Interface chemistry of an antibody designed against a Streptomyces carrier protein

A site that places exposed leucines beside aspartates and arginines poses a chemical problem: a binder must cover the nonpolar surface without depriving nearby charges of water or polar partners. The target here, a carrier domain-containing protein from Streptomyces, presents such a site across its helices and loops, and the binder is an antibody Fv. All structures and effects come from computational assessment of the interface, and none from experiment.

Target sequence: MTREAVLAELEIRVRTVLGTRVGPELARDLPADARFDEIGIDSLDVVLVLAELEQRDAANTLTGKDLREAADCIDSLVRHLAERHG

Starting Fv: VH: QVQLVQSGAEVKKPGSSVKVSCKASGGSFSRYAISWVRQAPGQGLEWMGGIISIVGFTNYAQKFQGRVTITADESTSTAYMELSSLRSEDTAVYYCARTTEFKPGGVSRTHGAFGIWGQGTTVTVSS VL: QSALTQPASVSASPGQSITISCTGTSSDVALLNRISWYQQHPGKAPKLLIFDVSKRPSGVSHRFSGSKSGNTASLTISGLQAEDEADYYCSSYDVLNPAVFGTGTKVTVL

In silico complex, binder last:
């Protein structure tokens, strides 16, 4: 599977899980480079999206660095997940 | 219906440590941010740090970095705040607080506002 | 280092309206996007009144309203009542950054 195909599949998954937190319409329509903090998406909802997508828990923690790199926009979430999943 | 119940008042000597507990009942714990906020007598609210236990994420105010440790026990739905190297200026009421949800248009969203507070724990540091 | 400055005190008579300001530094304008407001009576824990600048949690009176303009957020209490006498704090919290509480405002009902 090409890197482009992996990123496209991950974006669909990210938008699906994000939609359970912020509504499916916003998650579908939001530009992938739109910054969450500028459009009012709560960073705690983004953390919960990451926890679901990566199945994180107290034994497999997220660091502040991970969150700052991943929690900016849909594209940053997708890139973060691609790096962790290969 | 969700309650945060904190441990009882403590009297401590300078140089010692205190560990305050905050037990959540009647609702979920791990998917929310739990913060610790203190208030010295006659003073304002001061954020110390917080934890999101489902992802093991903690952060601390720079003022308390190195003296405060915040932990959680998911099996008992209890958060803890431990403050070391106590001084008289650490005399305060210590609150735990949890973020809350609201449902705009039926979608459950979590927000960084603290809608649920513990009753407070008075810590007195005196020689 | 972020700071939120409030007037130390505000007073008015029953039935009047008051506004409490919450001002960040010019570099912290984004800090005001997530402003919440808390009421605290003596000896009690704080109570959330307003989140996301202007939204009220269920059960909070419509007499409380919030807004922002530029680098200042505001809490307005209309139809002031005796039980509104309390301390009021603005706050900004984003999971990735340390939370900030404002300096606090004592409201006195005359």

Numbering is sequential along each chain. Antibody residues are marked heavy or light, and unmarked residues belong to the target. Each design is built on and compared with the current lead, initially the starting Fv.

The predicted effect of heavy His111→Tyr on binding is neutral. The histidine, in CDR-H3, only grazes target Asp42 and Leu44, whereas tyrosine packs against both and hydrogen-bonds to Arg21, Asp45 and, through its backbone, Asp42. CDR-H2 meanwhile loses contact with Leu62 and Thr63, which may offset these gains. The replacement is not kept.

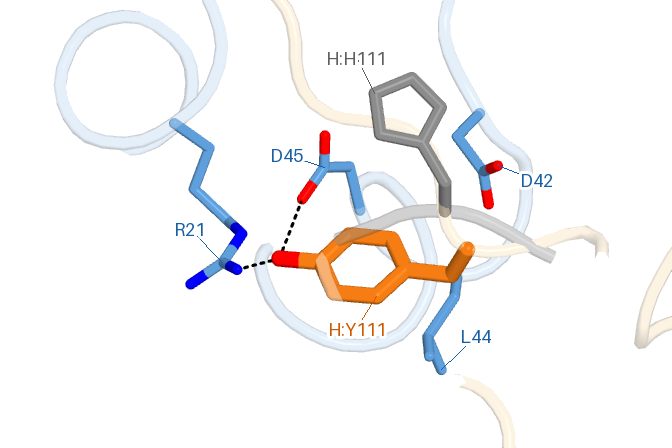
Heavy His111→Tyr, with the old side chain gray, the new one orange, and target Arg21, Asp42, Leu44 and Asp45 blue. In every panel, a dashed line is a polar contact in that particular model; only those that persist from model to model count as bonds in the text.

The modelled affinity conferred by heavy Ile52→Glu/heavy Gly56→Gln/light Asp94→Gln falls far short of the current lead's. In the lead, heavy Ile52 covers Leu44 and Val47, heavy Gly56 lies near Ala58 and Thr61, and light Asp94 hydrogen-bonds to Ser43. The variant cannot be placed reliably. A carboxylate facing nonpolar surface is one plausible cause.

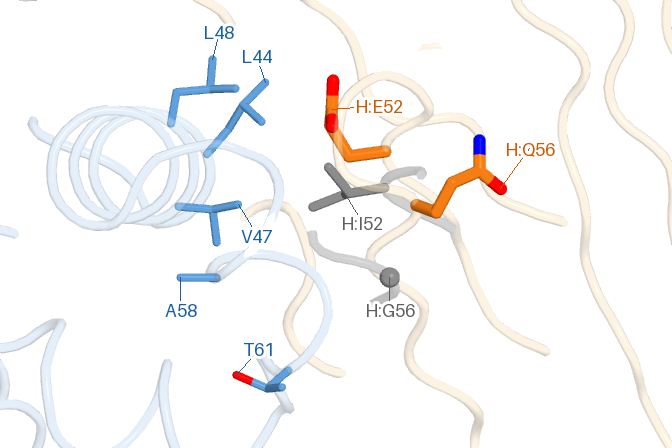
Heavy Ile52→Glu/heavy Gly56→Gln with target Leu44, Val47, Leu48, Ala58 and Thr61.

The point to note about heavy Gly112→Ser is that it strengthens the predicted interaction. Glycine reaches Asp42 through a backbone hydrogen bond alone. Serine keeps that bond and adds one from its hydroxyl, a good partner for a carboxylate. This probably explains the gain, although contacts also shift elsewhere, with light Leu96 reaching Val47 and Arg68. This design becomes the current lead.

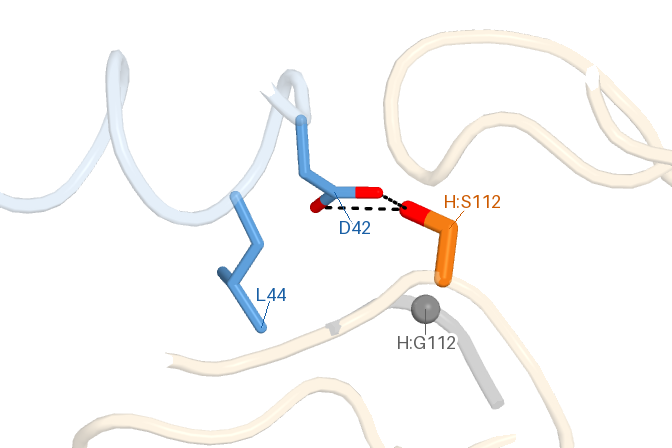
Heavy Gly112→Ser with target Asp42 and Leu44.

The computed affinity of the heavy Ala33→Ile/heavy His111→Asn/heavy Ser112→Lys variant, set against the current lead, comes out far behind. The first two positions make only marginal contact in the lead, but the third supplies the hydroxyl bonded to Asp42. No dependable bound structure emerges. Lysine may be too long despite its complementary charge, though its effect is not isolated.

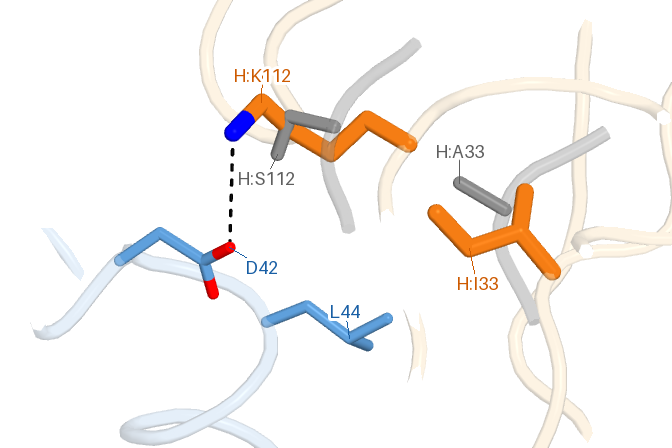
Heavy Ala33→Ile/heavy Ser112→Lys with target Asp42 and Leu44.

Heavy Ile52→Lys/heavy Phe57→Leu, compared with the current lead, is predicted to reduce affinity. Within CDR-H2, lysine lies against Leu67 where isoleucine covered Leu44, and leucine keeps the ring's contact with Leu67 while exchanging Gly64 for Leu62 and Thr63. Light Leu96 also loses Val47 and its bond to Arg68. Poorer coverage of Leu44 and Val47 may be responsible.

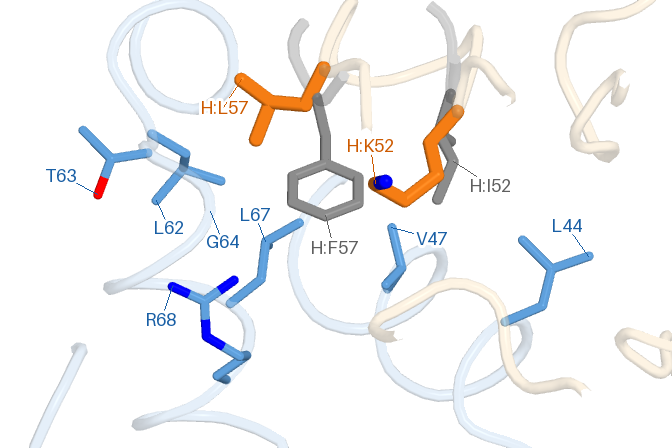
Heavy Ile52→Lys/heavy Phe57→Leu with target Leu44, Val47, Leu62, Thr63, Gly64, Leu67 and Arg68.

Heavy His111→Gln has no appreciable effect on predicted binding. Both side chains merely brush Asp42, so the exchange probably alters little that the target encounters. The lead retains histidine.

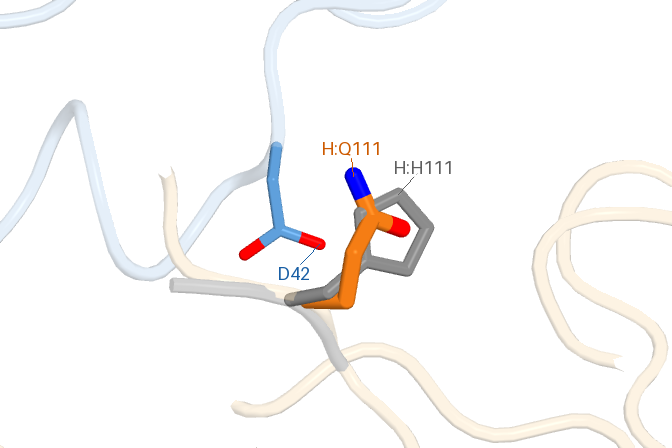
Heavy His111→Gln with target Asp42.

The computed effect of heavy Arg31→Asn/heavy His111→Ser on binding is positive. Heavy Arg31, in CDR-H1, rests on Leu48 but brings its positive charge close to target Arg21. Asparagine keeps the packing without the charge, while serine, like histidine, scarcely meets Asp42. Heavy Arg109 also gains a hydrogen bond to the Gly40 backbone. Relief of repulsion is a likely contributor, though neither replacement is tested alone. Both are carried forward.

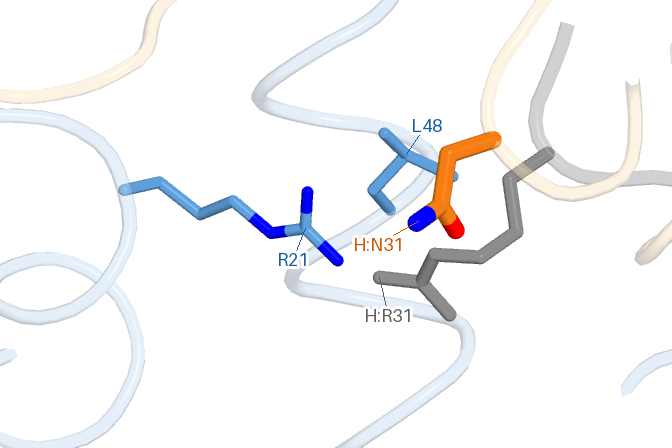
Heavy Arg31→Asn with target Arg21 and Leu48.

The affinity expected from heavy Phe57→Leu/heavy Ser112→Tyr/light Arg34→Gln trails that of the current lead by a wide margin. The original residues respectively cover Gly64 and Leu67, hydrogen-bond to Asp42, and engage Asp37 and the Ile41 backbone. Tyrosine may crowd the space around Asp42, but without a trustworthy model of the complex the cause remains open.

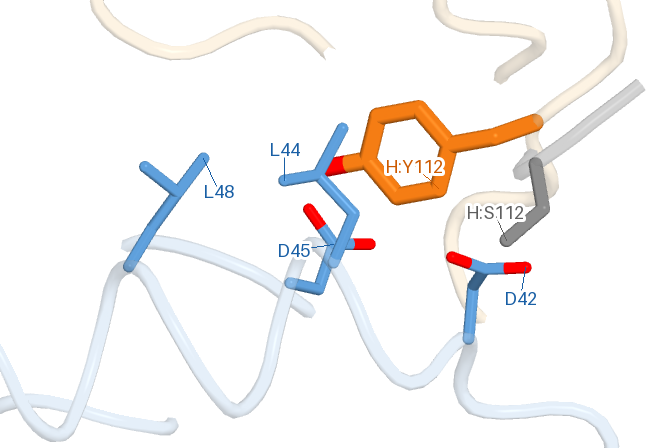
Heavy Ser112→Tyr, superimposed on the earlier design's pose, with target Asp42, Leu44, Asp45 and Leu48.

What matters about light Leu96→Glu is that it weakens the modelled interaction. This CDR-L3 leucine lies against Ser43, Val47, Leu67 and Arg68, and its backbone hydrogen-bonds to Arg68. Glutamate retains only Leu67 and sits near the similarly charged Asp72. Lost packing and repulsion together suggest that this position suits a nonpolar side chain.

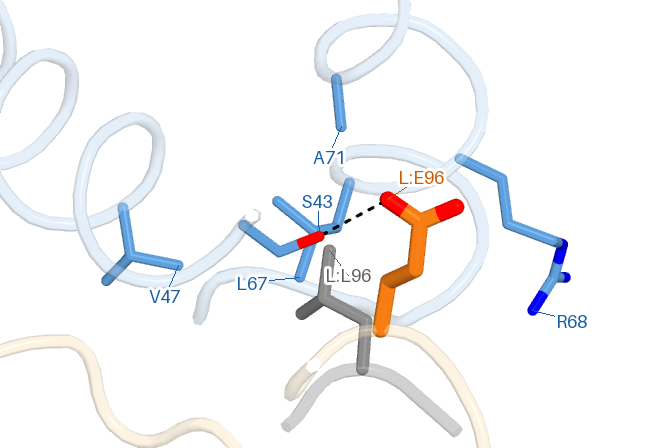
Light Leu96→Glu with target Ser43, Val47, Leu67, Arg68 and Ala71.

The predicted affinity of the heavy Thr110→Glu/light Val95→Met variant comes out far behind the current lead's. Heavy Thr110 hydrogen-bonds to Asp45 and touches Leu44, while light Val95 covers Ser43 and Leu44. The variant's binding geometry is unresolved. Glutamate would probably repel Asp42 and Asp45, and the longer methionine may also fit poorly.

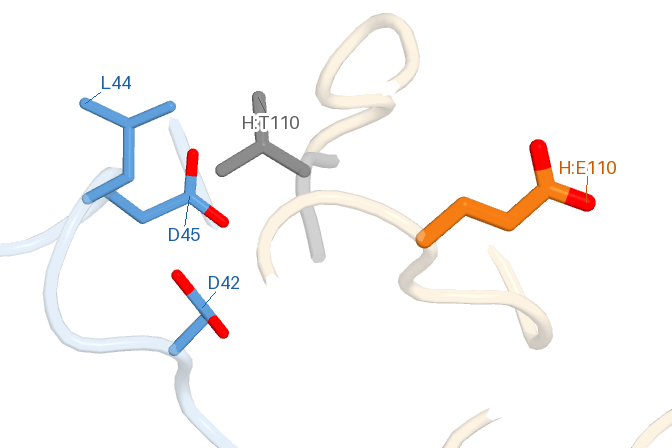
Heavy Thr110→Glu, superimposed on the earlier design's pose, with target Asp42, Leu44 and Asp45.

Heavy Ser111→Asp/light Leu96→His, compared with the current lead, is predicted to reduce affinity sharply. No reliable complex is obtained, leaving only the former contacts as a guide. Aspartate would put a negative charge beside Asp42, and the more polar histidine may not reproduce leucine's fit against Val47 and Leu67.

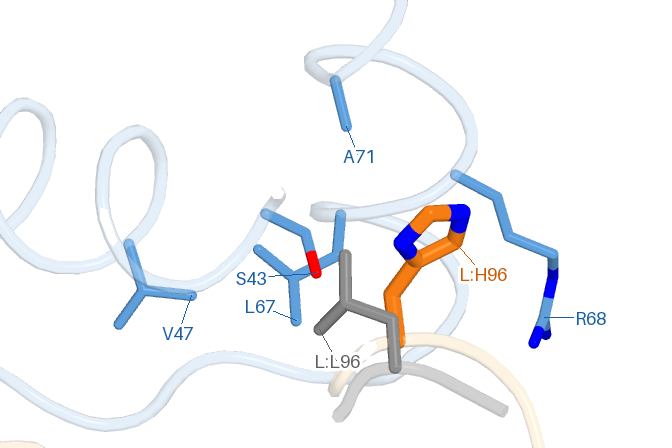
Light Leu96→His with target Ser43, Val47, Leu67, Arg68 and Ala71.

Heavy Ala33→Leu/heavy Thr99→Tyr greatly weakens predicted binding. Before and after, the first position skims Leu44 and the second packs against it, and only the contact of heavy Asn31 with Leu48 disappears. Both replacements add bulk near Leu44, but the contacts do not explain so large a loss.

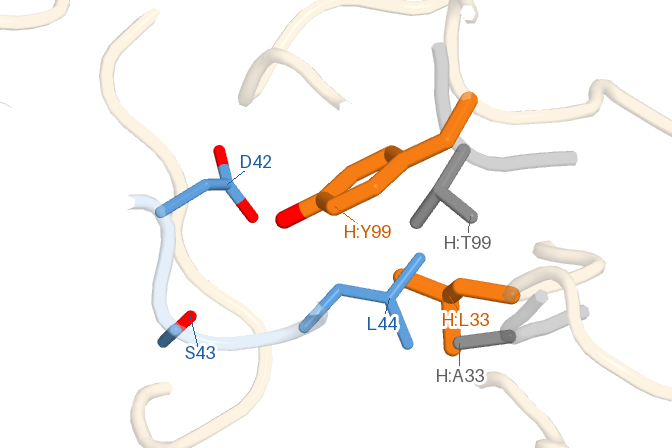
Heavy Ala33→Leu/heavy Thr99→Tyr with target Asp42, Ser43 and Leu44.

The modelled effect of heavy Ser28→Thr/heavy Asn31→Arg/heavy Ser112→Arg on binding is strongly negative. Heavy position 28 makes no lasting contact in either form, while heavy Arg31 loses Leu48 and returns a positive charge near Arg21. Heavy Arg112 trades serine's hydrogen bonds for a salt bridge with Asp42, and other CDR-H3 residues lose contacts with Val22, Leu44 and Asp45. The long side chain may displace the loop, costing more than the salt bridge provides.

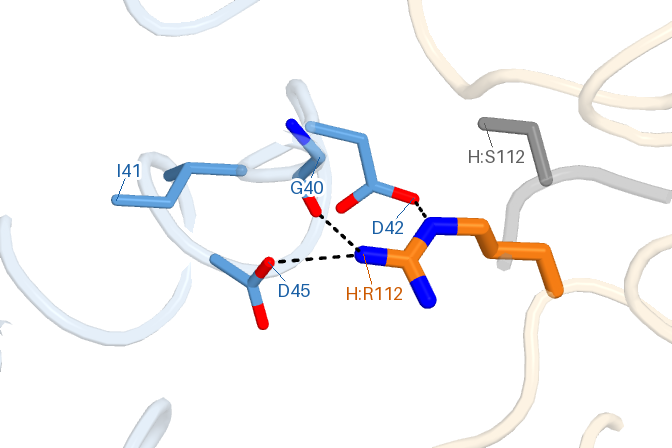
Heavy Ser112→Arg with target Gly40, Ile41, Asp42 and Asp45.

The computed affinity conferred by heavy Tyr32→Ile/heavy Phe57→Val/heavy Thr110→Ser exceeds that of the current lead. Heavy position 32 stays at the edge of Leu44. Valine keeps Leu67 and exchanges Gly64 for Thr63. Serine still packs against Leu44 and hydrogen-bonds to Asp45, though it loses threonine's bond to that residue's backbone. Elsewhere, heavy Ile54 gains Ala51 and heavy Ile52 loses Leu44. The smaller side chains may settle more easily, but the contacts single out no cause. All three enter the lead.

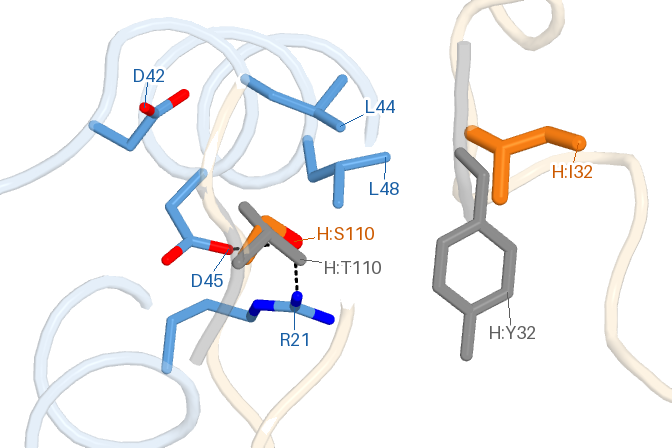
Heavy Tyr32→Ile/heavy Thr110→Ser with target Arg21, Asp42, Leu44, Asp45 and Leu48.

The main finding for heavy Ser111→Asn/light Asn97→Pro is that it severely weakens the predicted interaction. The original residues have only glancing contact with Asp42 and Arg68, respectively, and the variant has no well-defined placement. Direct contacts thus explain little. Proline restricts the backbone and may distort CDR-L3 next to light Leu96.

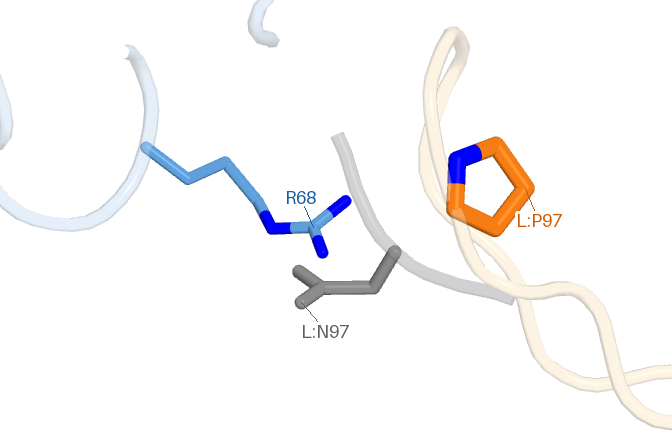
Light Asn97→Pro with target Arg68.

The expected affinity of the heavy Ile54→Asn/heavy Val57→Thr/heavy Thr99→Phe variant, set against the current lead, comes out much lower. In the lead, heavy Ile54 covers Leu48 and Ala51, heavy Val57 meets Thr63 and Leu67, and heavy Thr99 rests on Leu44. The new contacts cannot be assigned with confidence. Added polarity in CDR-H2 and added bulk beside Leu44 could each contribute.

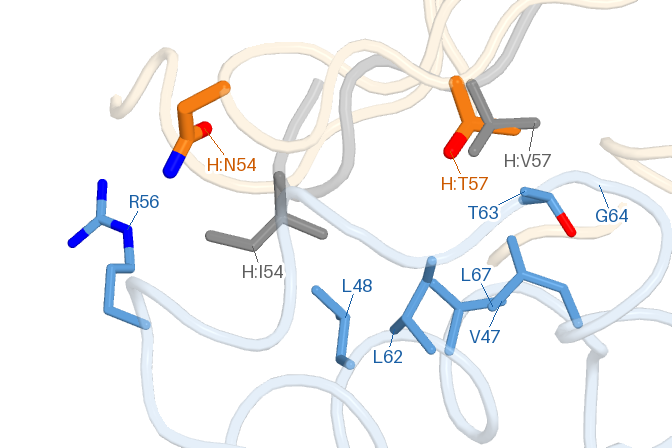
Heavy Ile54→Asn/heavy Val57→Thr, superimposed on the earlier design's pose, with target residues including Val47, Leu48, Thr63 and Leu67.

Heavy Asn31→Met/heavy Ser108→Glu, compared with the current lead, is predicted to lower affinity. Methionine gives up asparagine's packing against Leu48 and finds no stable substitute. Glutamate, like the serine before it, stays at the fringe of Arg21 and forms no salt bridge, so the lost packing appears to go uncompensated.

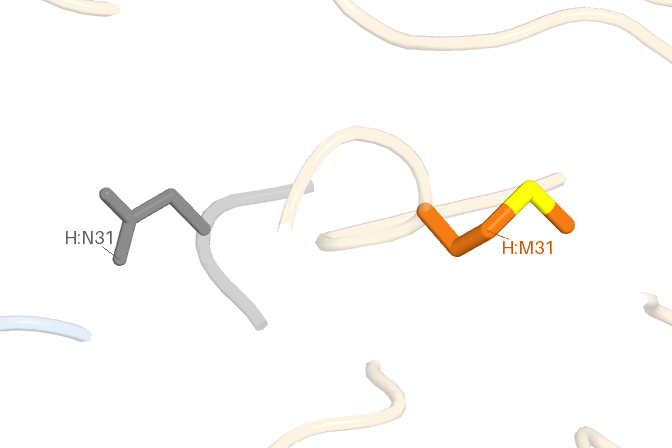
Heavy Asn31→Met, with the old binder superimposed on the new pose and no target residue near enough to draw.

Heavy Ser110→Ile weakens predicted binding. Isoleucine packs against Leu44 and Asp45 and preserves the backbone hydrogen bond to Asp45, but it lacks the hydroxyl that also bonded to that residue. A new salt bridge from heavy Arg109 to Asp45 apparently does not compensate, and serine is retained.

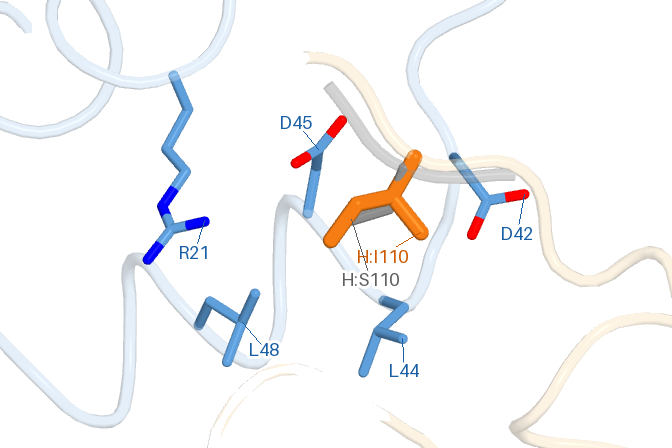
Heavy Ser110→Ile with target Arg21, Asp42, Leu44, Asp45 and Leu48.

The best design overall carries Arg31→Asn/Tyr32→Ile/Phe57→Val/Thr110→Ser/His111→Ser/Gly112→Ser, all in the heavy chain. Its interface is modelled with confidence, and it is predicted to bind far better than the starting Fv.

Final Fv: VH: QVQLVQSGAEVKKPGSSVKVSCKASGGSFSNIAISWVRQAPGQGLEWMGGIISIVGVTNYAQKFQGRVTITADESTSTAYMELSSLRSEDTAVYYCARTTEFKPGGVSRSSSAFGIWGQGTTVTVSS VL: QSALTQPASVSASPGQSITISCTGTSSDVALLNRISWYQQHPGKAPKLLIFDVSKRPSGVSHRFSGSKSGNTASLTISGLQAEDEADYYCSSYDVLNPAVFGTGTKVTVL

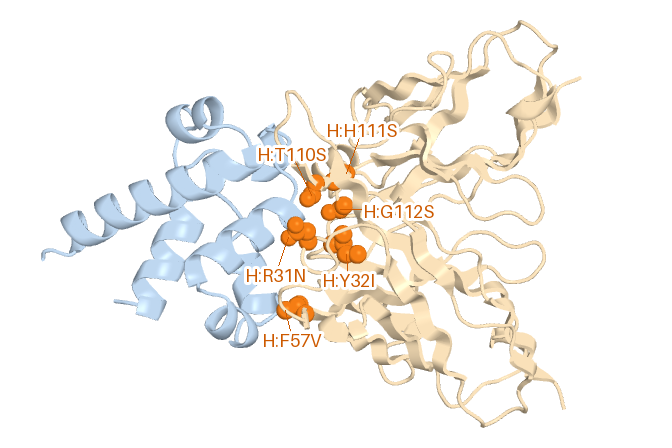
The whole final complex, with the target pale blue, the antibody pale orange and side chains that differ from the start as orange spheres.

Against this target, the predictions favor small hydroxyl side chains opposite the aspartates, with heavy Ser110 bonding to Asp45 and heavy Ser112 to Asp42, each through both backbone and side chain. They also favor a nonpolar residue at light position 96, where leucine meets Ser43, Leu67 and Arg68. These preferences are the best supported, because each rests on a single replacement.

With less certainty, they favor aliphatic residues at heavy positions 54, 55 and 57 and light position 95 to cover Leu44, Val47, Leu48 and Leu67, a compact heavy Thr99 against Leu44, and an uncharged heavy Asn31 on Leu48. Light Asp94 adds a hydrogen bond to Ser43, and framework heavy Glu74 a salt bridge with Arg56, while heavy position 111 accepts several uncharged residues. The features to avoid, inferred largely from combined replacements, are positive charge at heavy position 31, acids facing Asp42, Asp45 or Asp72, charge at heavy position 52, proline at light position 97, and bulk at heavy positions 33, 99 and 112, even where the larger residue offers a complementary charge.